# Mutations in a minibinder against a Eubacteriales restriction endonuclease

The starting design is a 72-residue minibinder that lays two helices against a largely helical face of its target, a restriction endonuclease from Eubacteriales. All structures and binding effects here come from computation, not experiment.

Target sequence: MVALDDKAKIIFDTYLQTNKSFELFAGKYGITDIYTDNNIKQLQQAIYLDLRLNSSRTSFDAVDRDGNFWELKSLNINSSRKEFSTSRHLTLEILERYTQCFWAFSVYNQTELEAIYVMPSHSLFPYFYKWDVELERGRYLNNPKIPLTYVQEHGIKVYDRITDIVLDPILALQNKERTS

Starting binder: MSLELFEREFKRLEEWIEEYVKIEIKRERSSGDSSSDEDTVSKIRSRARRFARFFEQQRRSRYIRALEAEER

Predicted complex (target, then binder):
């Protein structure tokens, strides 16, 4: 697990500035989405949300300061479909794990982080329900999707590039549960 | 988090899931499929209750960790 700090954020931002310049260059030749690196996006989310990334590939993506597990998803707004991908092969074991964590959904414009939404697992219940039905029928679930519009409607926005302010995701989630 | 607050939050979650169940039952009945009978309704409710237990597991773990942090 990696705990990130302000120095780590500075190093990461410097790296991203270089990538942004190359992305703009590639764009002049009609190439979009020149960089697709889920690890870099997970690292940025962990920095912004103050999470420790899981070095093991066998479980949750990250852990927060209170020991809660997190799943981290990202979407590039320039993609043809505005949907978050989940698991390349969704199983009942993974689905159960999905119910046991908080979720972060990050929206990117190429390398630029535009927004982060967070939600508790129960807010995804309609999707988990649907996927469970399909698994019971013996279907192979390859990369089932969660629409961006659903995340924008039901998630809590904790980061917006315009304000460049990150709200504490743990406090935001606690306040939502108490007021609903 | 007190036990009363924890139980109240769990009750709200159950109510939210029940509203979804009502919508699913309506959707099945609108299809005109015989699967909207009592057996189908029972399956819908059983699946929803299993998910409610999963979500409550997560909330219970958070509650226990909060209690342990307060006793430091």
């Amino acid at each position: 697990m990696v705990a990130l700090d302000d120095k780590a954020k500075i190093i990461f931002d410097t790296y991203l500035q270089t990538n942004k310049s190359f992305e703009l260059f590639a764009g002049k030749y009609g190439i979009t989405d020149i960089y697709t690196d889920n690890n870099i996006k997970q690292l940025q989310q962990a920095i912004y949300l103050d999470l420790r990334l899981n070095s093991s590939r066998t479980s949750f993506d990250a852990v927060d300061r209170d020991g809660n597990f997190w799943e981290l998803k990202s979407l590039n707004i320039n993609s043809s479909r505005k949907e978050f991908s989940t698991s390349r092969h969704l199983t009942l074991e993974i689905l159960e794990r999905y119910t046991q964590c908080f979720w972060a959904f990050s929206v990117y414009n190429q390398t630029e982080l535009e927004a982060i939404y967070v939600m508790p697992s129960h807010s995804l219940f309609p999707y988990f329900y649907k996927w469970d039905v399909e698994l019971e029928r013996g279907r192979y679930l390859n990369n089932p999707k969660i629409p961006l519009t659903y995340v924008q409607e039901h998630g809590i926005k904790v980061y917006d590039r315009i304000t460049d302010i990150v709200l504490d995701p743990i406090l935001a989630l606690q306040n939502k549960e108490r007021t609903s | 988090m007190s036990l009363e607050l924890f139980e109240r939050e769990f009750k709200r979650l159950e109510e939210w899931i029940e509203e979804y169940v009502k919508i699913e039952i309506k959707r099945e009945r609108s299809s005109g499929d015989s699967s909207s009978d009592e057996d189908t309704v029972s399956k819908i409710r059983s699946r929803a209750r299993r998910f409610a237990r999963f979500f409550e597991q997560q909330r219970r773990s958070r509650y226990i960790r909060a209690l342990e942090a307060e006793e430091r």

Binder helix 1 sets L13, W16, I17 and Y20 along target H122, F125, P126 and Y129. On helix 2, F51 and F55 cover the patch around target T99, F125 and F128, while R47 and R50 form salt bridges with target D132. Farther along, R62 and R65 reach target F102 and N68, respectively. Mutations are always in the binder.

Design 1. L13I/D39A changes a leucine that rests on target H122 and an aspartate with no lasting target contact. The pair is predicted to be beneficial and becomes the current lead. I13 still meets H122, A39 stays clear, and binder K43 gains a salt bridge to target E136. Removing a nearby negative charge may free K43, though neither mutation is tested alone.

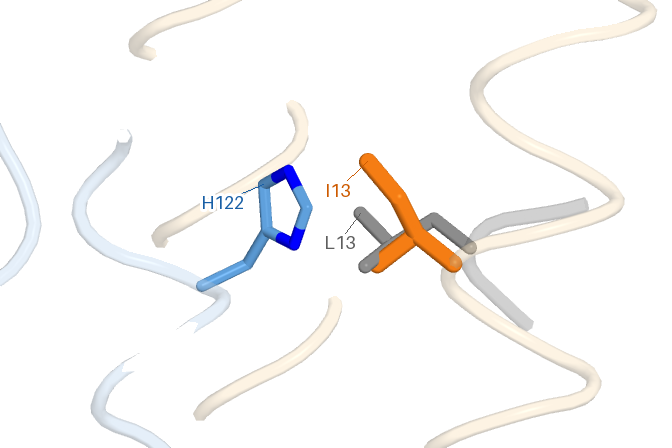
L13I beside target H122, with the old side chain gray, the new one orange and target residues blue. In every panel, a dashed line is a polar contact in that particular model; the description keeps to bonds found in a majority of the models.

Design 2. F55N/R65K replaces a ring lying against target T99, S121, H122, F125 and F128, and an arginine hydrogen-bonded to target N68 and the D66 backbone. The predicted effect is strongly negative. No reliable binding pose emerges. A small polar amide probably cannot fill the ring's place, and lysine may also lose hydrogen bonds.

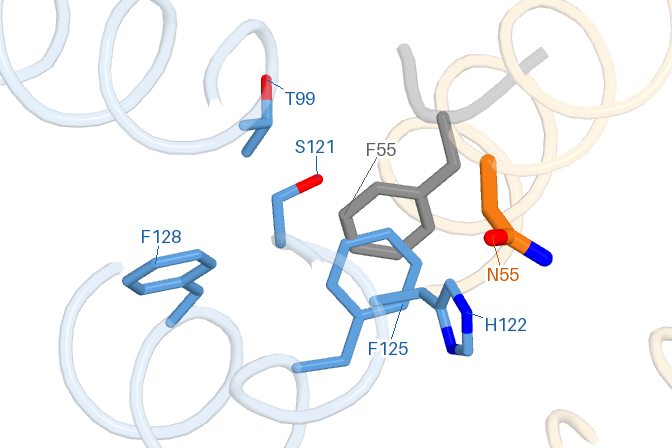
F55N with target T99, S121, H122, F125 and F128.

Design 3. In F54D/R62K, the original phenylalanine touches target E96 and T99, with a backbone hydrogen bond to Q100; the arginine touches target F102 and pairs with E177. This is predicted to be highly deleterious, and the binder cannot be placed with confidence. Aspartate may be repelled by E96, while lysine lacks arginine's flat packing surface.

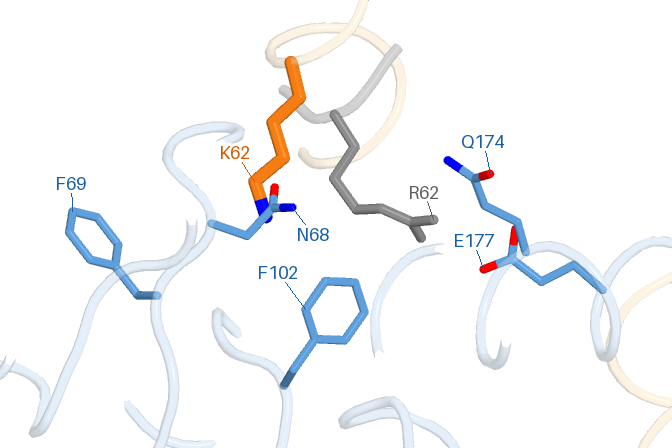
R62K, laid onto the earlier design's pose, with target N68, F69, F102, Q174 and E177.

Design 4. Y20F/F54L alters the tyrosine against target F125, P126 and Y129, and the phenylalanine against target E96 and T99. The predicted effect is positive, making this the current lead. Both new residues keep their predecessors' contacts, which leaves the gain unexplained. Neither the hydroxyl at 20 nor the ring at 54 appears necessary.

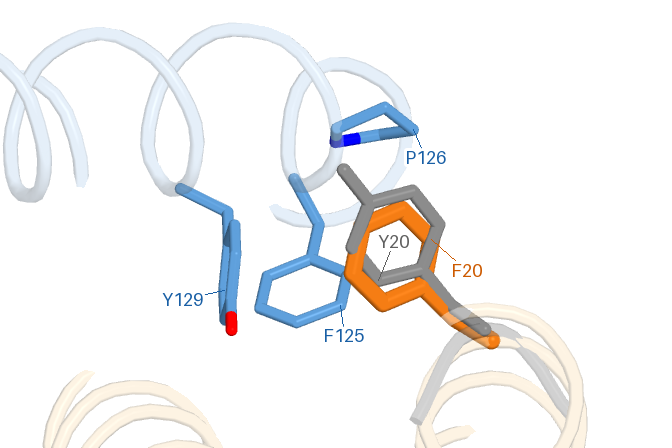
Y20F with target F125, P126 and Y129.

Design 5. R12G/R47H removes two arginines. R12 hydrogen-bonds to the backbone of target E177 and S180; R47 lies against target Y129 and V133 and forms salt bridges with D132 and E136. The combination is predicted to be deleterious. G12 loses contact, H47 offers hydrogen bonds in place of salt bridges, and binder K43 loses its bridge too. Weaker charge pairing is a plausible cause, as is glycine loosening helix 1.

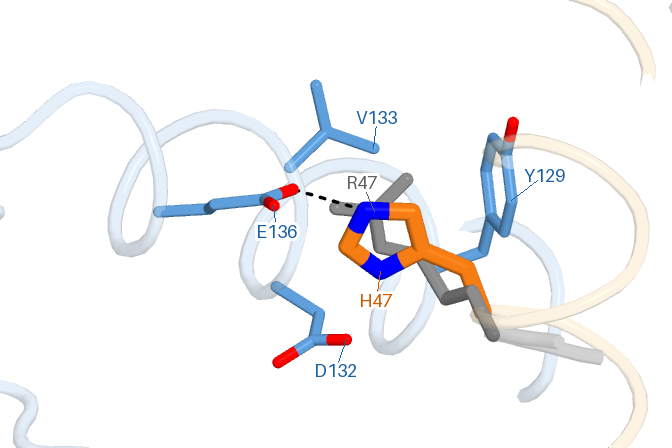
R47H with target Y129, D132, V133 and E136.

Design 6. F20M/F55G exchanges the two rings that contact target F125 from different helices. The predicted effect is heavily negative, with no trustworthy pose. Glycine would leave a cavity and destabilize helix 2. Together with design 2, this suggests F55 is an anchor, although both designs carry a second mutation.

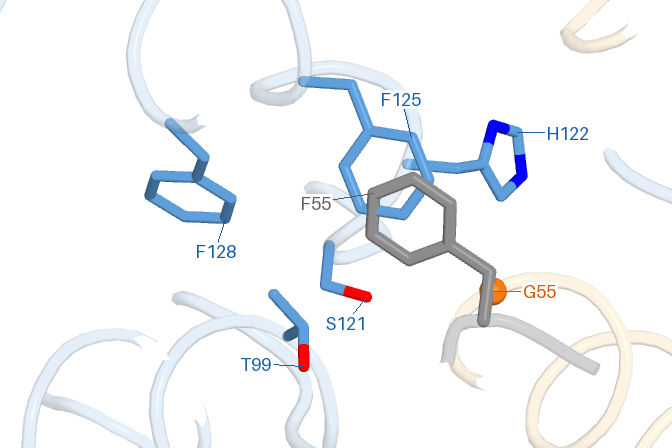
F55G with target T99, S121, H122, F125 and F128.

Design 7. R12K/I17Q changes the arginine bonded to the target's E177 and S180 backbone, and an isoleucine on target F125. These mutations are predicted to be deleterious. K12 holds only S180, Q17 still touches F125, and binder W16 leaves target H122. The lost hydrogen bond may matter, or glutamine may suit the aromatic surface poorly.

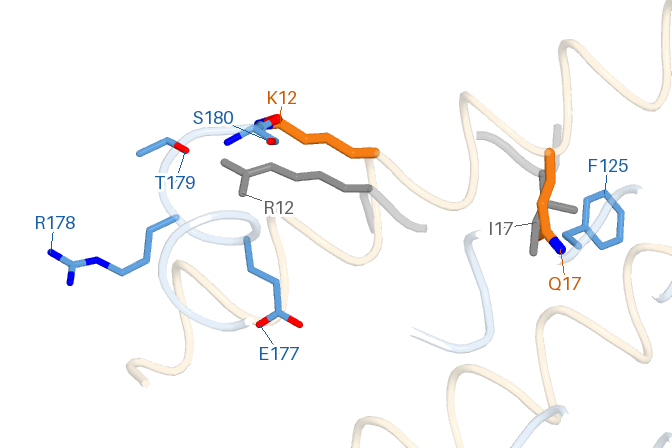
R12K and I17Q with target F125 and E177 through S180.

Design 8. R12N/W16K shortens the same arginine and replaces a tryptophan spread over target H122, S123, F125 and P126. The predicted effect is neutral, so design 4 remains the current lead. Both new residues only graze the target, and binder F51 loses target L95. The contacts do not explain why these losses cost so little.

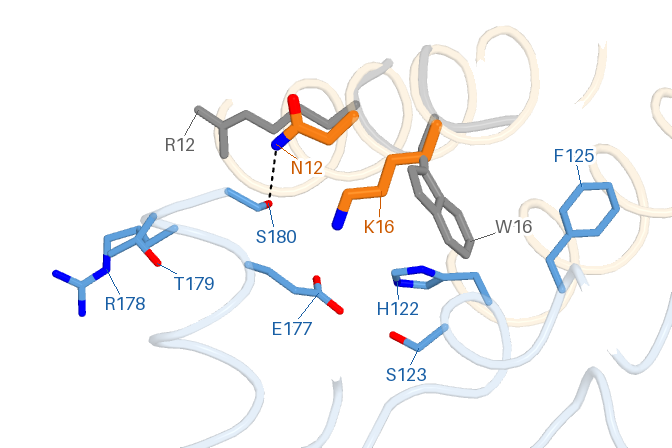
W16K and R12N with target H122, S123, F125 and E177 through S180.

Design 9. R12N/F20H again shortens the arginine by target E177 and S180, this time also changing the ring on target F125, P126 and Y129. The pair is predicted to be beneficial and takes over as the current lead. N12 hydrogen-bonds to both the side chain and backbone of E177, while H20 keeps F125 and P126. Binder W16 trades F125 for target H154 and a hydrogen bond to the H122 backbone; binder R62 loses its salt bridge. The new hydrogen bonds may reflect a better seating of helix 1, but the credit cannot be divided.

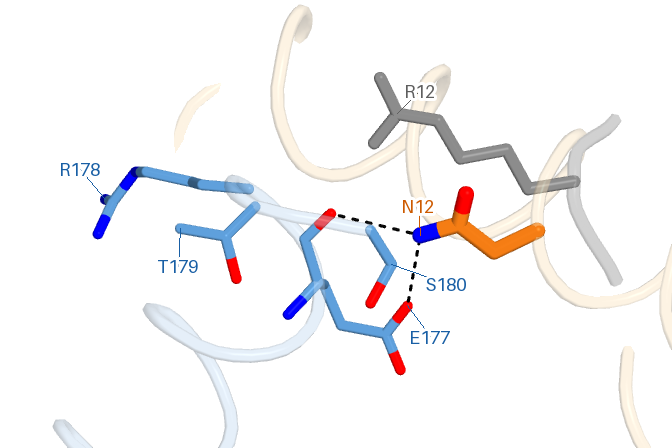
R12N with target E177, R178, T179 and S180.

Design 10. L5D/S34G changes a leucine against target Q174 and R178, and a serine away from the interface. The result is predicted to be neutral, and neither mutation is kept. D5 forms a salt bridge with R178, and binder R8 settles against target E177 and R178. Charge pairing may simply offset the lost hydrophobic contact.

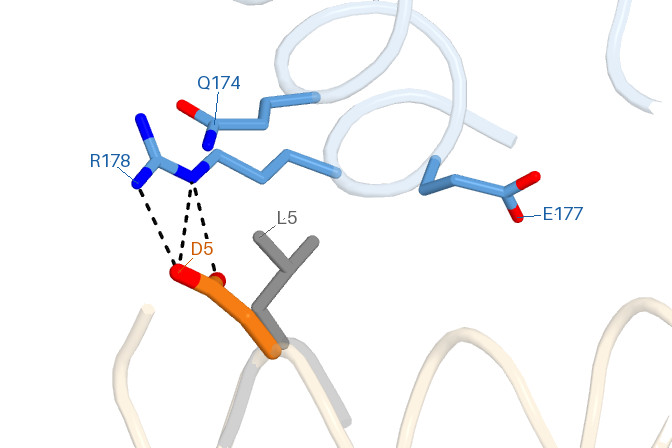
L5D with target Q174, E177 and R178.

Design 11. L5D/E28N changes that leucine on target Q174 and R178 along with a glutamate that has no stable target contact. Here the predicted effect is sharply negative. D5 only brushes target E177, binder I13 shifts from target H122 to F125, and binder W16 loses its hydrogen bond. Since design 10 tolerates L5D, E28N or the combination may unsettle helix 1, asparagine being a poor helix former.

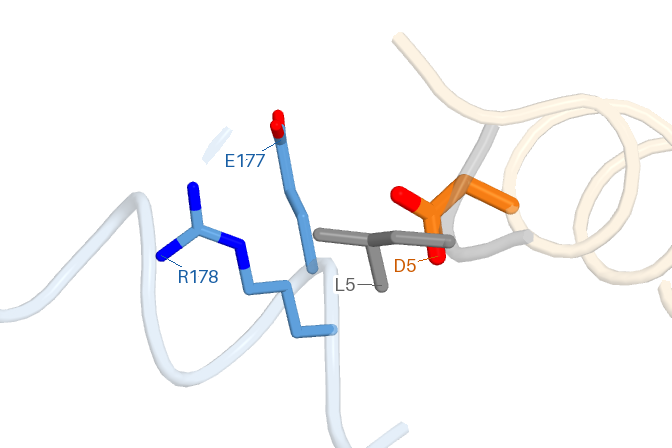
L5D with target E177 and R178, the old binder laid onto the new pose.

Design 12. I13L/I44Q restores the original leucine at target H122 and replaces an isoleucine on target Y129. It is predicted to be strongly deleterious. Both positions keep their partners, but binder W16 gives up its hydrogen bond and target H154, returning to F125. Isoleucine's branched, nonpolar shape at either site may help position the helices.

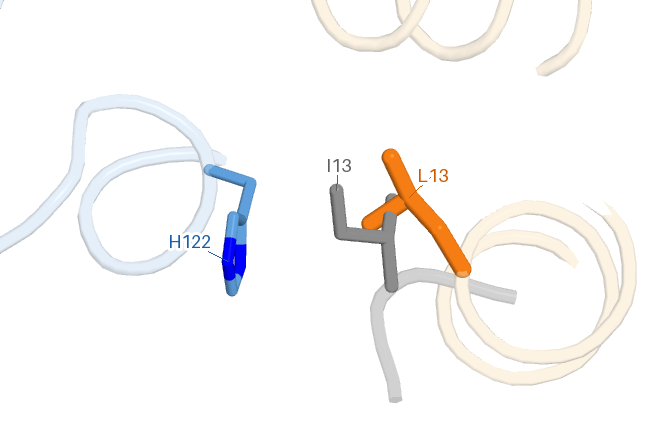
I13L with target H122.

Design 13. W16L/S61N replaces the tryptophan that hydrogen-bonds to target H122 and touches S123, P126 and H154, plus a serine with no regular contact. The predicted effect is neutral, and design 9 stays the current lead. L16 rests on target H122 and F125, while binder R65 loses its bond to target D66. As in design 8, tryptophan seems replaceable despite its broad footprint.

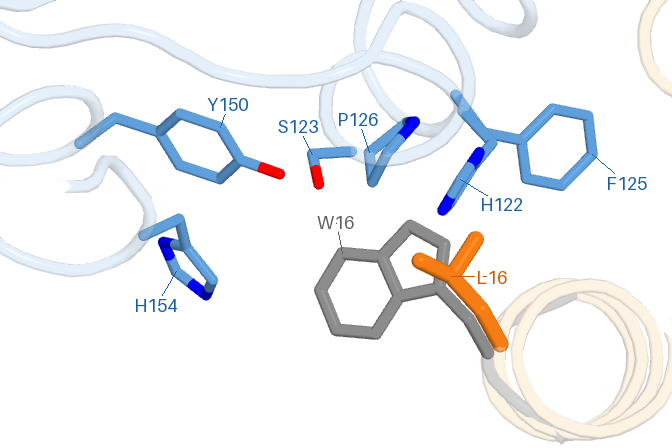
W16L with target H122, S123, F125, P126, Y150 and H154.

Design 14. E18D/S30A alters two helix 1 residues, neither in steady contact with the target. The mutations are predicted to be neutral and are not retained. Both replacements also stay off the interface, probably explaining the lack of change.

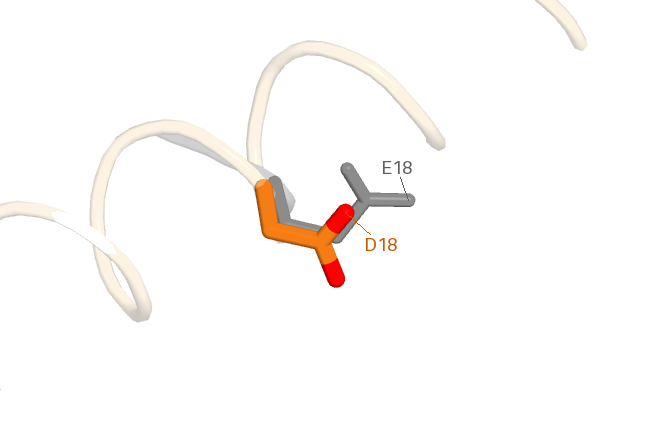
E18D, with no target residue near enough to draw.

Design 15. L5D/R60L revisits the leucine on target Q174 and R178, alongside an arginine outside the interface. The predicted effect is neutral, leaving the current lead unchanged. D5 again pairs with R178, but binder R8 brings its own positive charge close, perhaps cancelling any benefit.

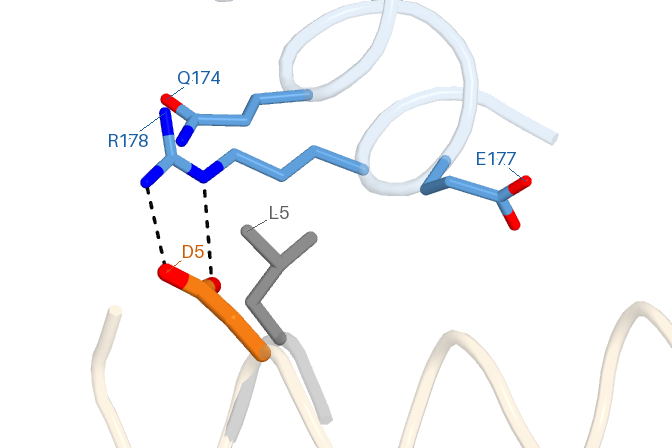
L5D with target Q174, E177 and R178.

Design 16. N12K/Q58F replaces the asparagine hydrogen-bonded to target E177 and a glutamine lying against target Q100. This is predicted to be severely deleterious. K12 hardly reaches target S180, and binder I13 slips off target H122. F58 keeps its backbone bond to Q100 and adds target C101 and F102. The lost E177 bonds, or a bulky ring displacing the binder, could outweigh that extra packing.

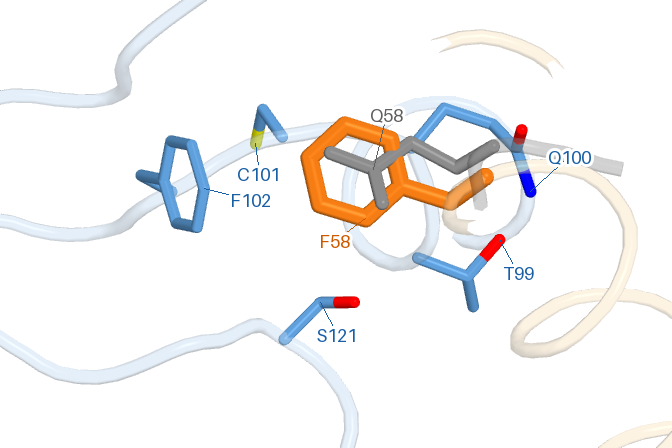
Q58F with target T99, Q100, C101, F102 and S121.

Design 17. W16L/R62Y changes the tryptophan around target H122 and the arginine now against target N68 and F102. The predicted effect is negative. L16 touches only H122, Y62 only F102, and binder R65 loses its hydrogen bonds to target D66 and N68. W16L is tolerated in design 13, so tyrosine disturbing this polar edge is the likelier cause.

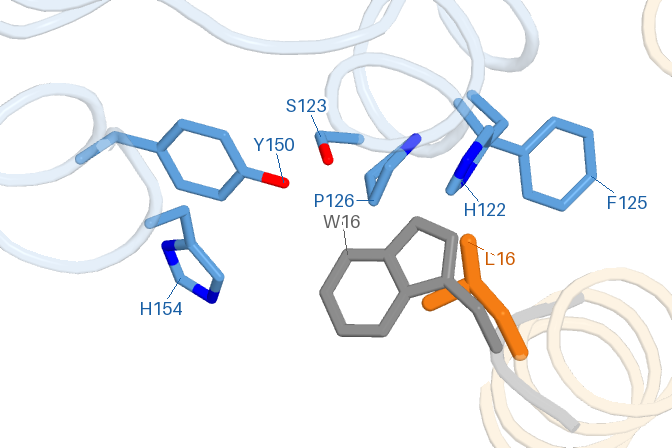
W16L with target H122, S123, F125, P126, Y150 and H154.

Design 18. K43H/R62M replaces the lysine paired with target E136 and the arginine on target N68 and F102. The pair is predicted to be highly deleterious. H43 makes a hydrogen bond instead of a salt bridge, M62 touches target F102 and Q174, and binder R65 loses its bond to N68. Removing positive charge near acidic target residues at both sites may be responsible.

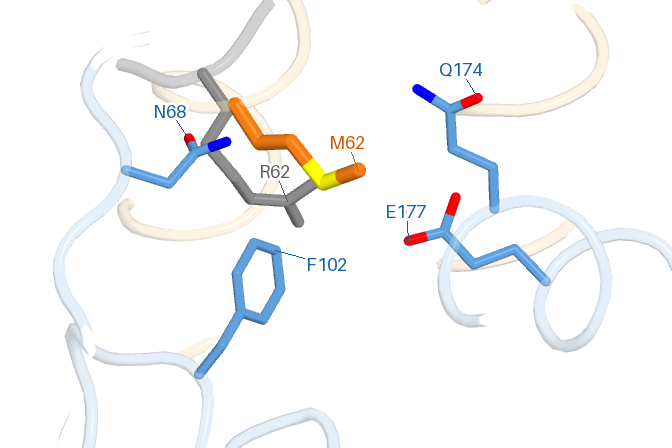
R62M with target N68, F102, Q174 and E177.

Design 9 is the best overall. It differs from the start by R12N/L13I/Y20H/D39A/F54L, and its predicted binding is far better, with a confidently modelled interface.

Final binder: MSLELFEREFKNIEEWIEEHVKIEIKRERSSGDSSSDEATVSKIRSRARRFARLFEQQRRSRYIRALEAEER

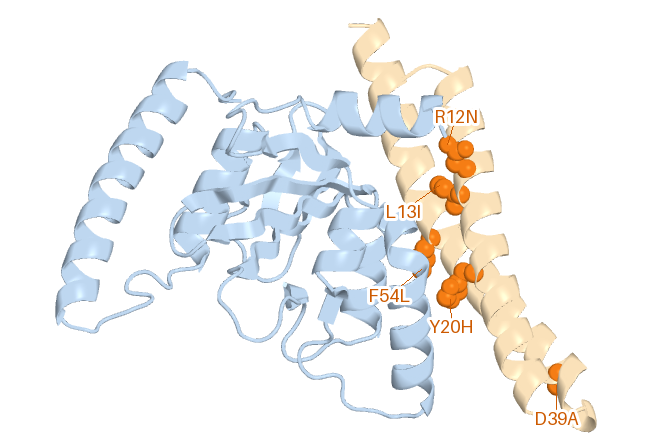
The final complex, with the target pale blue, the binder pale orange and side chains that differ from the start as orange spheres.

Against this target, the predictions favor a hydrophobic center with polar edges, although paired mutations make each preference an inference. Binder F51, never mutated, and F55 supply large rings for target T99, F125 and F128. Isoleucines at binder 13, 17 and 44 suit target H122, F125 and Y129, respectively, with leucine at 54 and a ring such as histidine at 20. At the edges, the favored binder residues are K43, R47 and R50 facing target D132 and E136, N12 bonding to target E177, and R62 and R65 near target F102 and N68.

Binder positions 5 and 16 are more forgiving, depending on the accompanying mutation. The predictions disfavor designs with small residues at 55, aspartate at 54, lysine or glycine at 12, glutamine at 17 or 44, phenylalanine at 58, or replacements for K43, R47 or R62. Even positions off the interface, such as 28, call for care with poor helix formers.